One lysine stands out at this site: a positive charge on a strand, with acidic residues for neighbours. It belongs to a DUF3783 domain-containing protein from the core chlorophytes, a group of green algae, and the sequence here may be just one domain of it. The binder is an antibody Fv, a heavy-chain and a light-chain variable domain. Every structure and every change in binding described here is a computer model's prediction; none has been observed in an experiment.

Target: MVRIDTDSSGGLGGTTENVFGPLAVLVVGFLPEEYQAFRAMMVDIEADMVKVVPCSKALLAGSLQQAMESEYPQYEQPPLGQRRALFLSGMYGSEVVELIAAYREAGLPPCAFAAAVPNNWQRNVKELSEAVWRDHAAMMAKQQQQPGGIEDSY

Starting design: VH: QVQLVQSGAEVKKPGASVKVSCRASGYTFSIAAFSWVRQAPGQGLEWMGWINQRNDETDYSQKLQGRVTMTTDTSTNTVYMELRTLQSDDTAVYYCARDRTEYDGGIYTYDIDVWGQGTTVTVSS VL: DVVMTQSPLSLPVTLGQPASISCRSSQSLLLSNGNIMLNWFQQGPGQSPRRLIYKVSNRASGVPDRFSGSGSGTDFTLKISRVEAEDVGVYYCMQRRGRRATFGGGTKVEIK

The two are predicted to dock like this:
Amino acid sequence: MVRIDTDSSGGLGGTTENVFGPLAVLVVGFLPEEYQAFRAMMVDIEADMVKVVPCSKALLAGSLQQAMESEYPQYEQPPLGQRRALFLSGMYGSEVVELIAAYREAGLPPCAFAAAVPNNWQRNVKELSEAVWRDHAAMMAKQQQQPGGIEDSY
Amino acid sequence: QVQLVQSGAEVKKPGASVKVSCRASGYTFSIAAFSWVRQAPGQGLEWMGWINQRNDETDYSQKLQGRVTMTTDTSTNTVYMELRTLQSDDTAVYYCARDRTEYDGGIYTYDIDVWGQGTTVTVSS
Amino acid sequence: DVVMTQSPLSLPVTLGQPASISCRSSQSLLLSNGNIMLNWFQQGPGQSPRRLIYKVSNRASGVPDRFSGSGSGTDFTLKISRVEAEDVGVYYCMQRRGRRATFGGGTKVEIK
């Protein structure tokens, strides 16, 4: 599984190399207003050709591939307690960086970011979402242990 | 801002081939698909085909199917249109155009919004 | 293929007067998402085309408000409320039901 570290550009592919998967983003755990705001952000950055897949209960039970290849995804409110995650597919590294930066500039609520890769393509979406969220939460906990007045190094 | 810059004018003999390039510049997330449109002297616009440079998927007009090939070079953000077995009625200005793709309401829609400067191809013996 | 028919082919107009261009499609351009995919382009003498109107009635950026589009699933109209000298050129409608586009034959607008 490849979690995207939003505080660094490490682990991202090159800007011109082959990318994995269809040009799509799987949206997990977003409430209706959050989902609409994310859609608006994608239009604002001219990423409207990217397929936006809202993750239903049915898609949570399936593989990442099944979710990313859904043809007519309909928004369904997420299950209670489902954490926010975005799975990014088919994007160059520079596009991933742009999307994450625009996400933050739009003031959208915190979420975990992950890339679709061969190793996770057949993995269960619910399991992946939980794993990515644990890594995200661990990173956020480390940052909060360094109060804003302490800008110490690494 | 997006710009589409095409290769220069060409003069060809009947039976030859021509390959026109179109380089997109400017930093945008959405540049991945293009249409090619030609215009014979004194005539209207004729859509030739479409290409998605991310997956190399193409769709050609029925009239030109078998004579046209569109290709891409993603490292230079360039698309190409090659027309083979040229005849005198292929004399035209050839345009590339950005073809924005939107996924909305469960379907893809398409919208030509930026045009290149055009490339004049003259076919004469 | 969807056939697009424009009329008139030639439209001589007097400066300051309105102009109206008609476009008809052989099939409805209404898609399942509620969008009607009909665009208008303007091509000045010796120039590349530029987008005027998209999705029937939306003006592209920088297009003066004297240009307006209207229509239904098969019948469409481009109007210029008061023609100016810079409006000379050829106007094209284009359908976009899908990946394959079709243009109308064009309408040449010229000043009397």

The lysine is Lys51. Residues without a prefix belong to the target; H: and L: mark the binder's heavy and light chains, each numbered straight through from its first residue. Each candidate is compared with the incumbent, the best design so far, and replaces it only if it is predicted to bind better. The first incumbent is the starting design, which the model cannot place on the target with confidence, so its contacts cannot be stated.

What happens when one candidate carries two substitutions, H:Arg54 to Gln in the second heavy-chain loop and H:Tyr103 to Phe in the third? The first removes a positive charge, the second a hydroxyl group. Neither old residue has a reliably modelled contact.

Predicted binding is weaker, and the incumbent stays. The new residues have no trustworthy placement either. Losing the charge or losing the hydroxyl could each plausibly hurt, but the pair was tried together, so neither can be blamed alone.

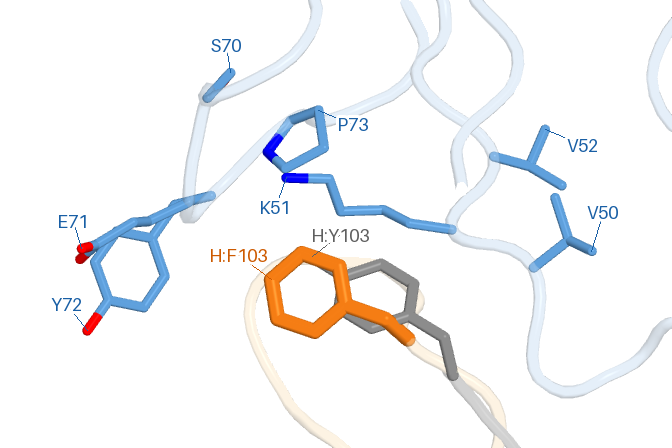
Close-up of H:Tyr103 to Phe, with the old side chain gray, the new one orange and target residues in blue, among them Lys51, Glu71 and Pro73. Dashes in these pictures mark polar contacts in a single prediction; the text goes by what most predictions agree on, which may be fewer bonds.

Next to that tyrosine is an acid. Does H:Glu102 to Asn, which swaps a negative charge for a neutral polar group, change anything? What the glutamate touches is not known with confidence.

The substitution is predicted to be harmless: binding comes out about the same, and the incumbent is kept. The asparagine's contacts are equally uncertain. Removing this negative charge does not seem to be enough, by itself, to bring a gain.

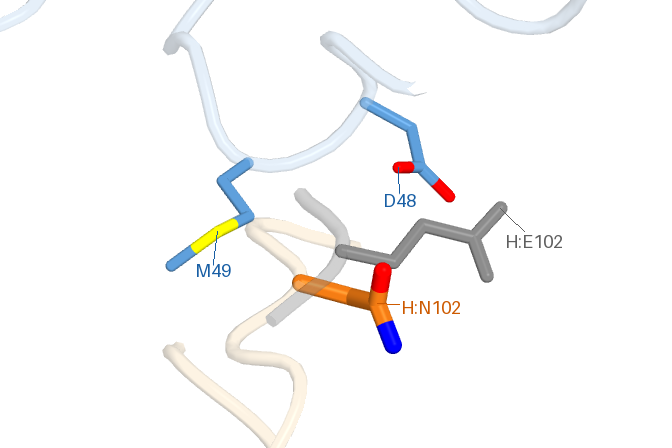
Close-up of H:Glu102 to Asn, with the target's Asp48 and Met49 drawn.

How does the third heavy-chain loop take H:Tyr103 to Gln? An aromatic ring gives way to a flexible, polar chain, and the tyrosine's partners are still unresolved.

Predicted binding hardly moves, so the incumbent remains. The model cannot confidently place the glutamine. Perhaps its polarity makes up for part of what the tyrosine offers, though no contact is available to confirm that.

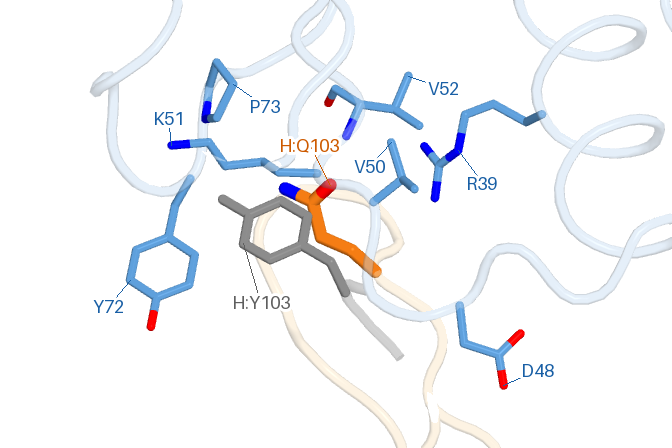
Close-up of H:Tyr103 to Gln, with target residues including Asp48, Lys51 and Tyr72 drawn.

Would a large aromatic residue do more at the neighbouring position? The candidate has H:Glu102 to Tyr, again replacing an acid whose contacts are unknown.

Once more the prediction is no real change, and the incumbent holds. The tyrosine's placement is uncertain too. Small and polar or large and aromatic, neither neutral replacement for the glutamate shifts the prediction.

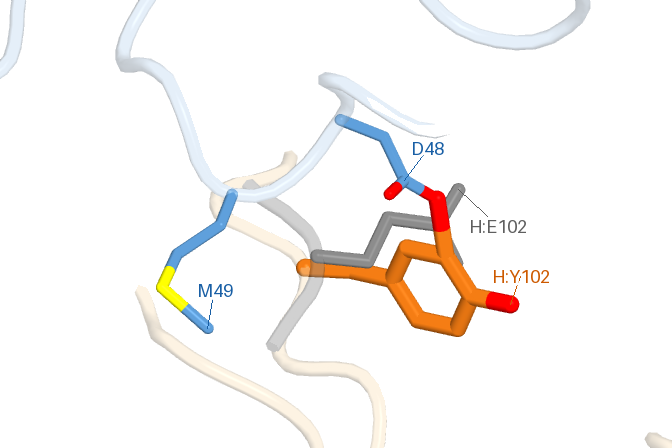
Close-up of H:Glu102 to Tyr, with the target's Asp48 and Met49 drawn.

What if the second heavy-chain loop receives a rigid residue, through H:Arg54 to Pro? The arginine's contacts cannot be read from the incumbent's model.

This substitution is predicted to impair binding, and it is not carried forward. The proline has no dependable contacts to inspect. A likely reason is the loss of a positive charge on a loop that faces an acid-rich surface.

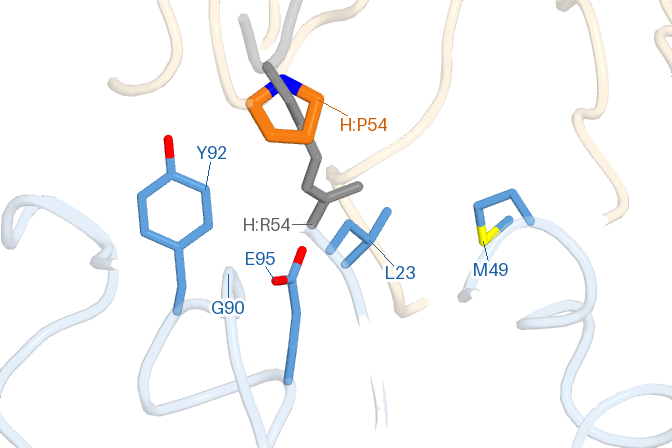
Close-up of H:Arg54 to Pro, with target residues including Gly90, Tyr92 and Glu95 drawn.

If positive charge suits an acidic surface, does adding some help? H:Gly106 to Arg puts a long, charged side chain in the third heavy-chain loop, where the glycine had none. The glycine's surroundings are not confidently known.

The candidate is predicted to be harmful, and the incumbent stays. With no reliable contacts for the arginine, the model does not show why. The lesson is modest: a positive charge is not automatically welcome at every position.

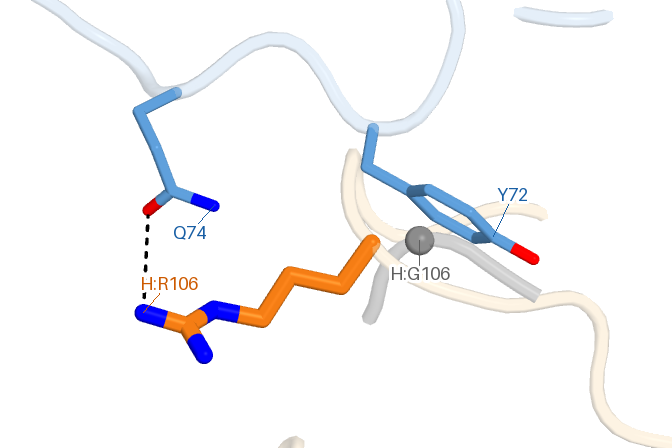
Close-up of H:Gly106 to Arg, with the target's Tyr72 and Gln74 drawn.

Now two substitutions arrive together: H:Gln53 to Thr in the second heavy-chain loop and H:Glu102 to Gln in the third. How does the pair fare? Neither old residue has contacts that can be trusted.

The pair is predicted to improve binding, and this candidate becomes the incumbent. The model now places the binder with enough confidence to read contacts. H:Gln102 rests against Asp48, while H:Thr53 keeps no steady hold on the target. A neutral glutamine probably sits more easily beside an aspartate than a glutamate would. Yet asparagine and tyrosine were neutral too and brought no gain, so charge cannot be the whole story, and the share due to H:Thr53 is unknown.

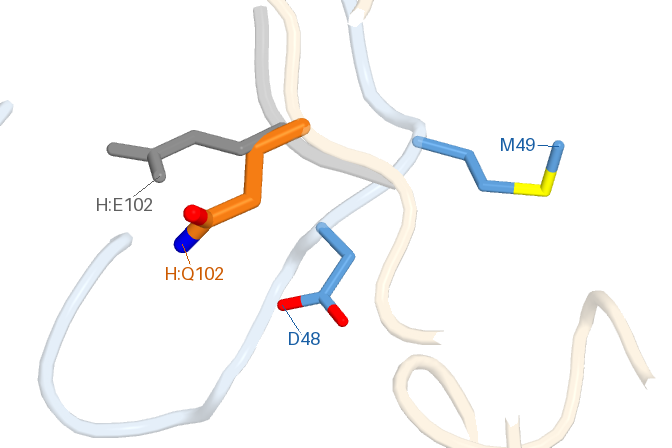
Close-up of H:Glu102 to Gln, with the target's Asp48 and Met49 drawn.

In the new incumbent, H:Gly106 makes only a glancing contact with Tyr72. Can H:Gly106 to Phe turn that into something useful?

Predicted binding is about the same, and the incumbent is retained. The phenylalanine does settle against Tyr72, as one aromatic residue may against another. Elsewhere, backbone hydrogen bonds appear from H:Thr28 to Glu98 and from H:Arg54 to Tyr92, and H:Gln102 hydrogen-bonds to Asp48. H:Ala32, however, loses its contact with Met49. More contacts on paper do not guarantee a better prediction.

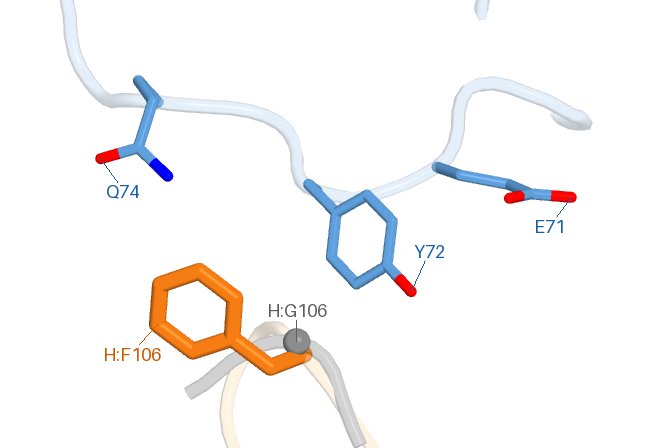
Close-up of H:Gly106 to Phe, with the target's Glu71, Tyr72 and Gln74 drawn.

What does a double substitution, H:Tyr103 to Asn with H:Gly106 to Ile, do to the same loop? The tyrosine lies against Lys51 and Pro73, and the glycine only grazes Tyr72.

Together they are predicted to diminish binding, so the incumbent keeps its place. The model also loses its confident placement of both new residues. The small asparagine cannot replace the tyrosine's aromatic surface, which may be part of the trouble, but the isoleucine's share cannot be separated.

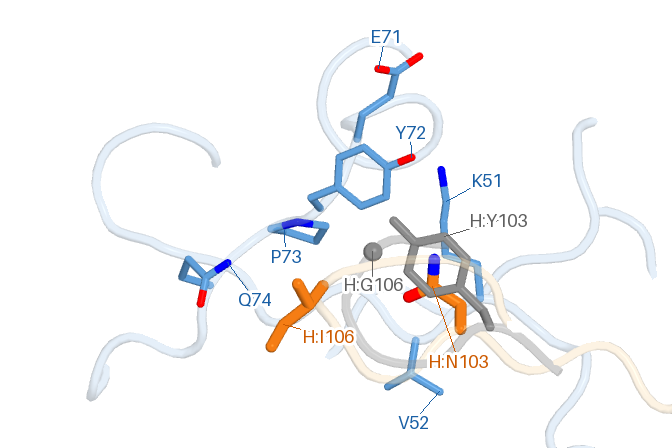
Close-up of H:Tyr103 to Asn and H:Gly106 to Ile, with target residues including Lys51, Tyr72 and Pro73 drawn.

Attention moves to the first heavy-chain loop. H:Ser30 has no lasting contact with the target; what does H:Ser30 to Tyr do?

It is predicted to boost binding greatly, and the candidate becomes the incumbent. H:Tyr30 now lies against Thr16 and Tyr92, and its backbone hydrogen-bonds to Glu95. In exchange, H:Phe29 gives up its contact with Val50. The likeliest reason is that a broad aromatic side chain covers target surface that a small serine cannot reach.

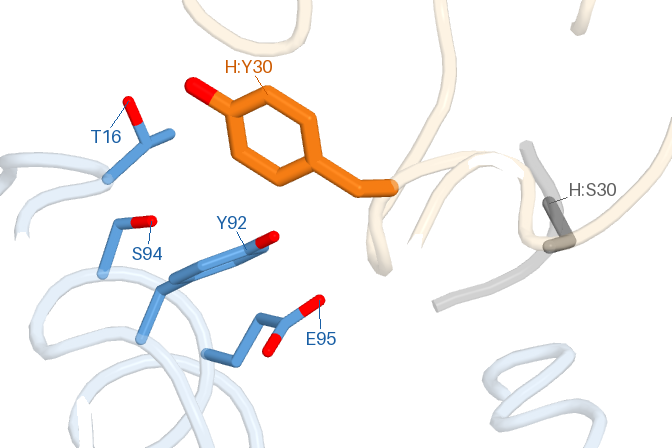
Close-up of H:Ser30 to Tyr, the old binder laid onto the new pose, with the target's Thr16, Tyr92, Ser94 and Glu95 drawn.

Can a residue that never meets the target matter? L:Arg99 to Thr changes the third light-chain loop, where the arginine has no steady target contact.

Predicted binding is stronger, and this candidate takes over as the incumbent. L:Thr99 does not hold the target either. The visible changes are on the heavy chain: H:Phe29 now meets Met49 and Val50, and H:Thr74 meets Tyr92. How a distant light-chain substitution brings this about is not explained by the contacts.

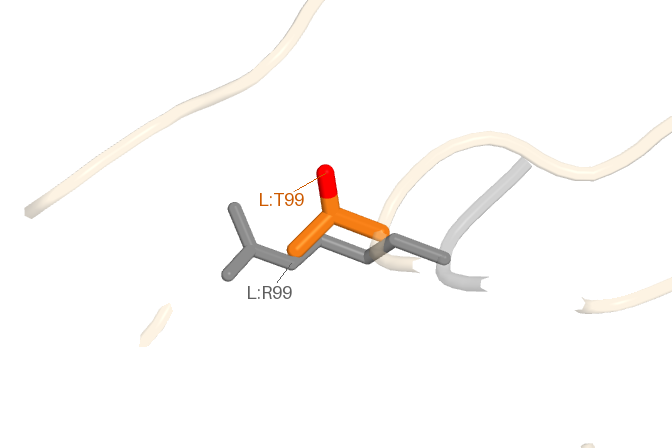
Close-up of L:Arg99 to Thr, where no target residue is close enough to be drawn.

H:Arg98, early in the third heavy-chain loop, forms a salt bridge with Glu46. What follows from H:Arg98 to Tyr?

The substitution is predicted to be severely harmful, and the incumbent is unchanged. H:Tyr98 finds no steady contact. H:Phe29 leaves Met91, H:Thr74 leaves Tyr92, and H:Arg100 loses its hydrogen bond to the backbone of Val43. A new hydrogen bond from H:Gln102 to Asp48 does not make up for this. The simplest inference is that an uncharged tyrosine cannot replace the arginine's attraction to Glu46.

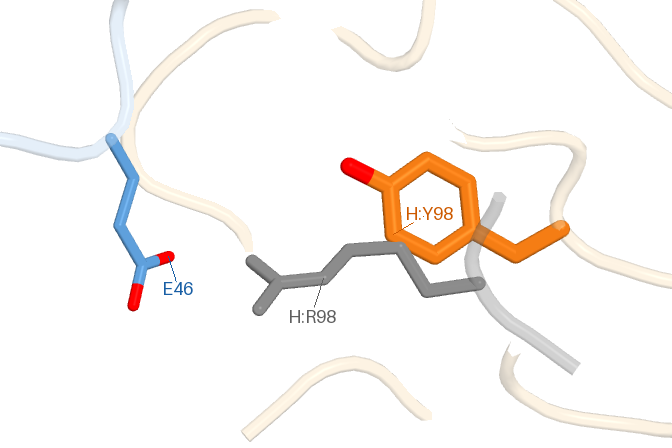
Close-up of H:Arg98 to Tyr, with the target's Glu46 drawn.

Two neighbours in the first heavy-chain loop change at once: H:Phe29 to Glu and H:Tyr30 to Phe. The old phenylalanine nestles among Ile45, Ala47, Met49, Val50, Met91, Glu95 and Leu99. The old tyrosine touches Thr16, Tyr92 and Glu95, with a backbone hydrogen bond to Glu95. Can the loop adapt?

It does rearrange, but predicted binding is weaker, and the incumbent stays. The whole pose shifts. H:Phe30 takes over much of the old phenylalanine's oily patch, while H:Glu29 lands near Ser94, Glu95 and Glu98, hydrogen-bonding to Ser94. H:Tyr103 loses its hydrogen bond to the backbone of Glu71. A negative charge placed beside two glutamates is a plausible cost, though the two substitutions were not tested apart.

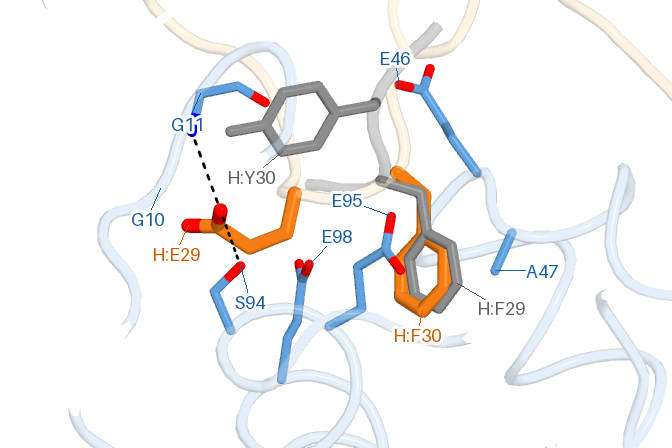
Close-up of H:Phe29 to Glu and H:Tyr30 to Phe, with target residues including Ser94, Glu95 and Glu98 drawn.

What if only the tyrosine changes, through H:Tyr30 to Asn? At stake are its contacts with Thr16, Tyr92 and Glu95 and its backbone hydrogen bond to Glu95.

Predicted binding is far weaker, and the incumbent survives. The asparagine still meets Tyr92 and Glu95, but Thr16 and the backbone hydrogen bond are lost. H:Phe29 also lets go of Ile45, Met91 and Leu99. A small polar side chain probably offers too little surface here, as the serine did before it.

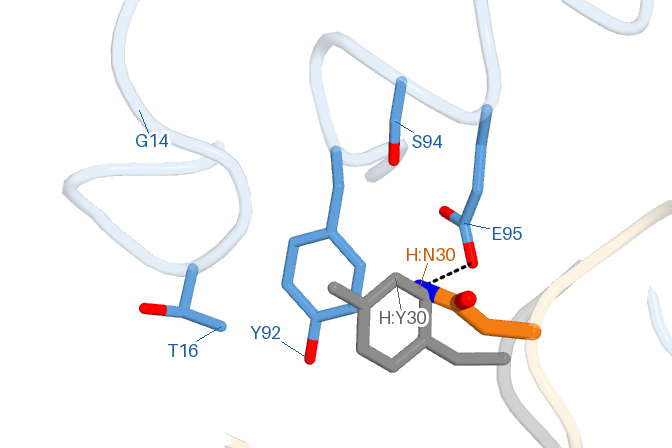
Close-up of H:Tyr30 to Asn, with target residues including Thr16, Tyr92 and Glu95 drawn.

H:Tyr103 lies against Lys51, hydrogen-bonds through its side chain to the backbone of Glu71, and shares a backbone-to-backbone hydrogen bond with Asp48. Is an oily side chain enough in its place, as in H:Tyr103 to Ile?

The model says no: the substitution is predicted to impair binding badly, and it is dropped. Only a faint contact with Lys51 remains. H:Phe29 also loses Met49, H:Thr74 loses Tyr92, and H:Arg100 loses its hydrogen bond to the backbone of Val43. Isoleucine has no polar side-chain group to replace the hydrogen bond to Glu71, which likely contributes.

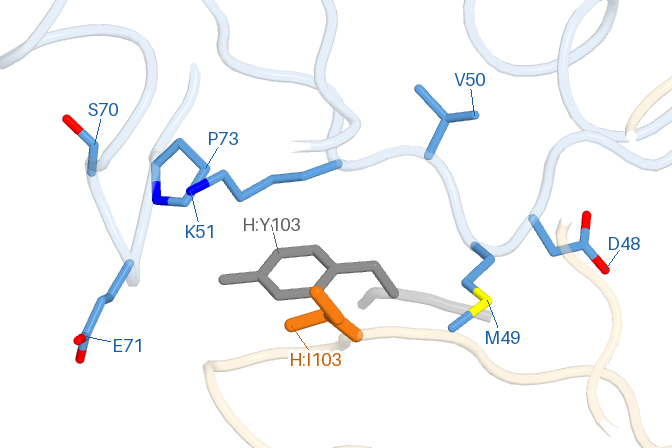
Close-up of H:Tyr103 to Ile, with target residues including Asp48, Lys51 and Glu71 drawn.

The overall best is therefore the candidate that introduced L:Arg99 to Thr. It also carries H:Gln53 to Thr, H:Glu102 to Gln and H:Ser30 to Tyr. Its binding is predicted to be far stronger than the starting design's, and its modelled interface is confident.

Final design: VH: QVQLVQSGAEVKKPGASVKVSCRASGYTFYIAAFSWVRQAPGQGLEWMGWINTRNDETDYSQKLQGRVTMTTDTSTNTVYMELRTLQSDDTAVYYCARDRTQYDGGIYTYDIDVWGQGTTVTVSS VL: DVVMTQSPLSLPVTLGQPASISCRSSQSLLLSNGNIMLNWFQQGPGQSPRRLIYKVSNRASGVPDRFSGSGSGTDFTLKISRVEAEDVGVYYCMQRRGTRATFGGGTKVEIK

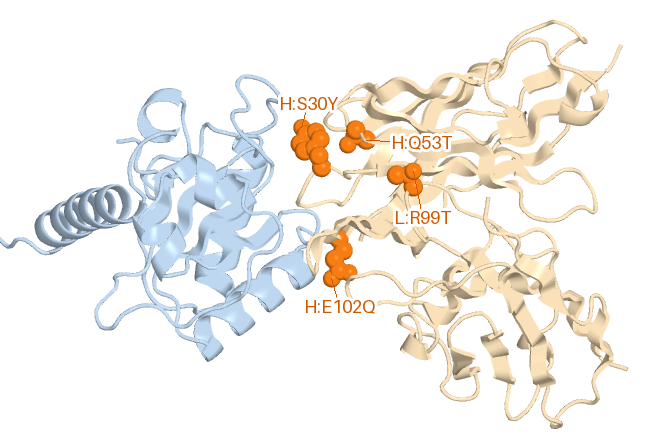
The whole final complex, with the target pale blue, the binder pale orange and the side chains that differ from the start shown as orange spheres.

What, then, does this target want from a binder? The predictions favor a heavy chain that does nearly all the gripping. In its first loop, position 29 calls for an oily aromatic residue: H:Phe29 fills the patch around Ile45, Met49, Met91 and Leu99, and the one candidate with an acid there did worse, though a second substitution came with it. Position 30 favors a broad aromatic residue beside Thr16 and Tyr92; serine and asparagine both fared much worse than tyrosine.

Positive charge pays where it meets the target's acids. H:Arg98 pairs with Glu46, H:Arg54 with Glu95, and H:Arg100 with Glu46 and Asp48, although H:Arg100 was never varied. Position 103 favors tyrosine, which combines an aromatic face with a hydrogen-bonding group. Glutamine there looked harmless, but only when the pose was still uncertain. At position 102, glutamine sits acceptably beside Asp48, with its own benefit unproven.

What should be avoided? The predictions warn against trading away those tested arginines, shrinking position 30, or making position 103 purely oily. They give no reason to fill position 106, where arginine hurt and phenylalanine gained nothing. New acids facing this acidic surface also look unwise. One such clash may remain in the final design, where H:Asp113 lies close to Glu46, but no candidate tested it.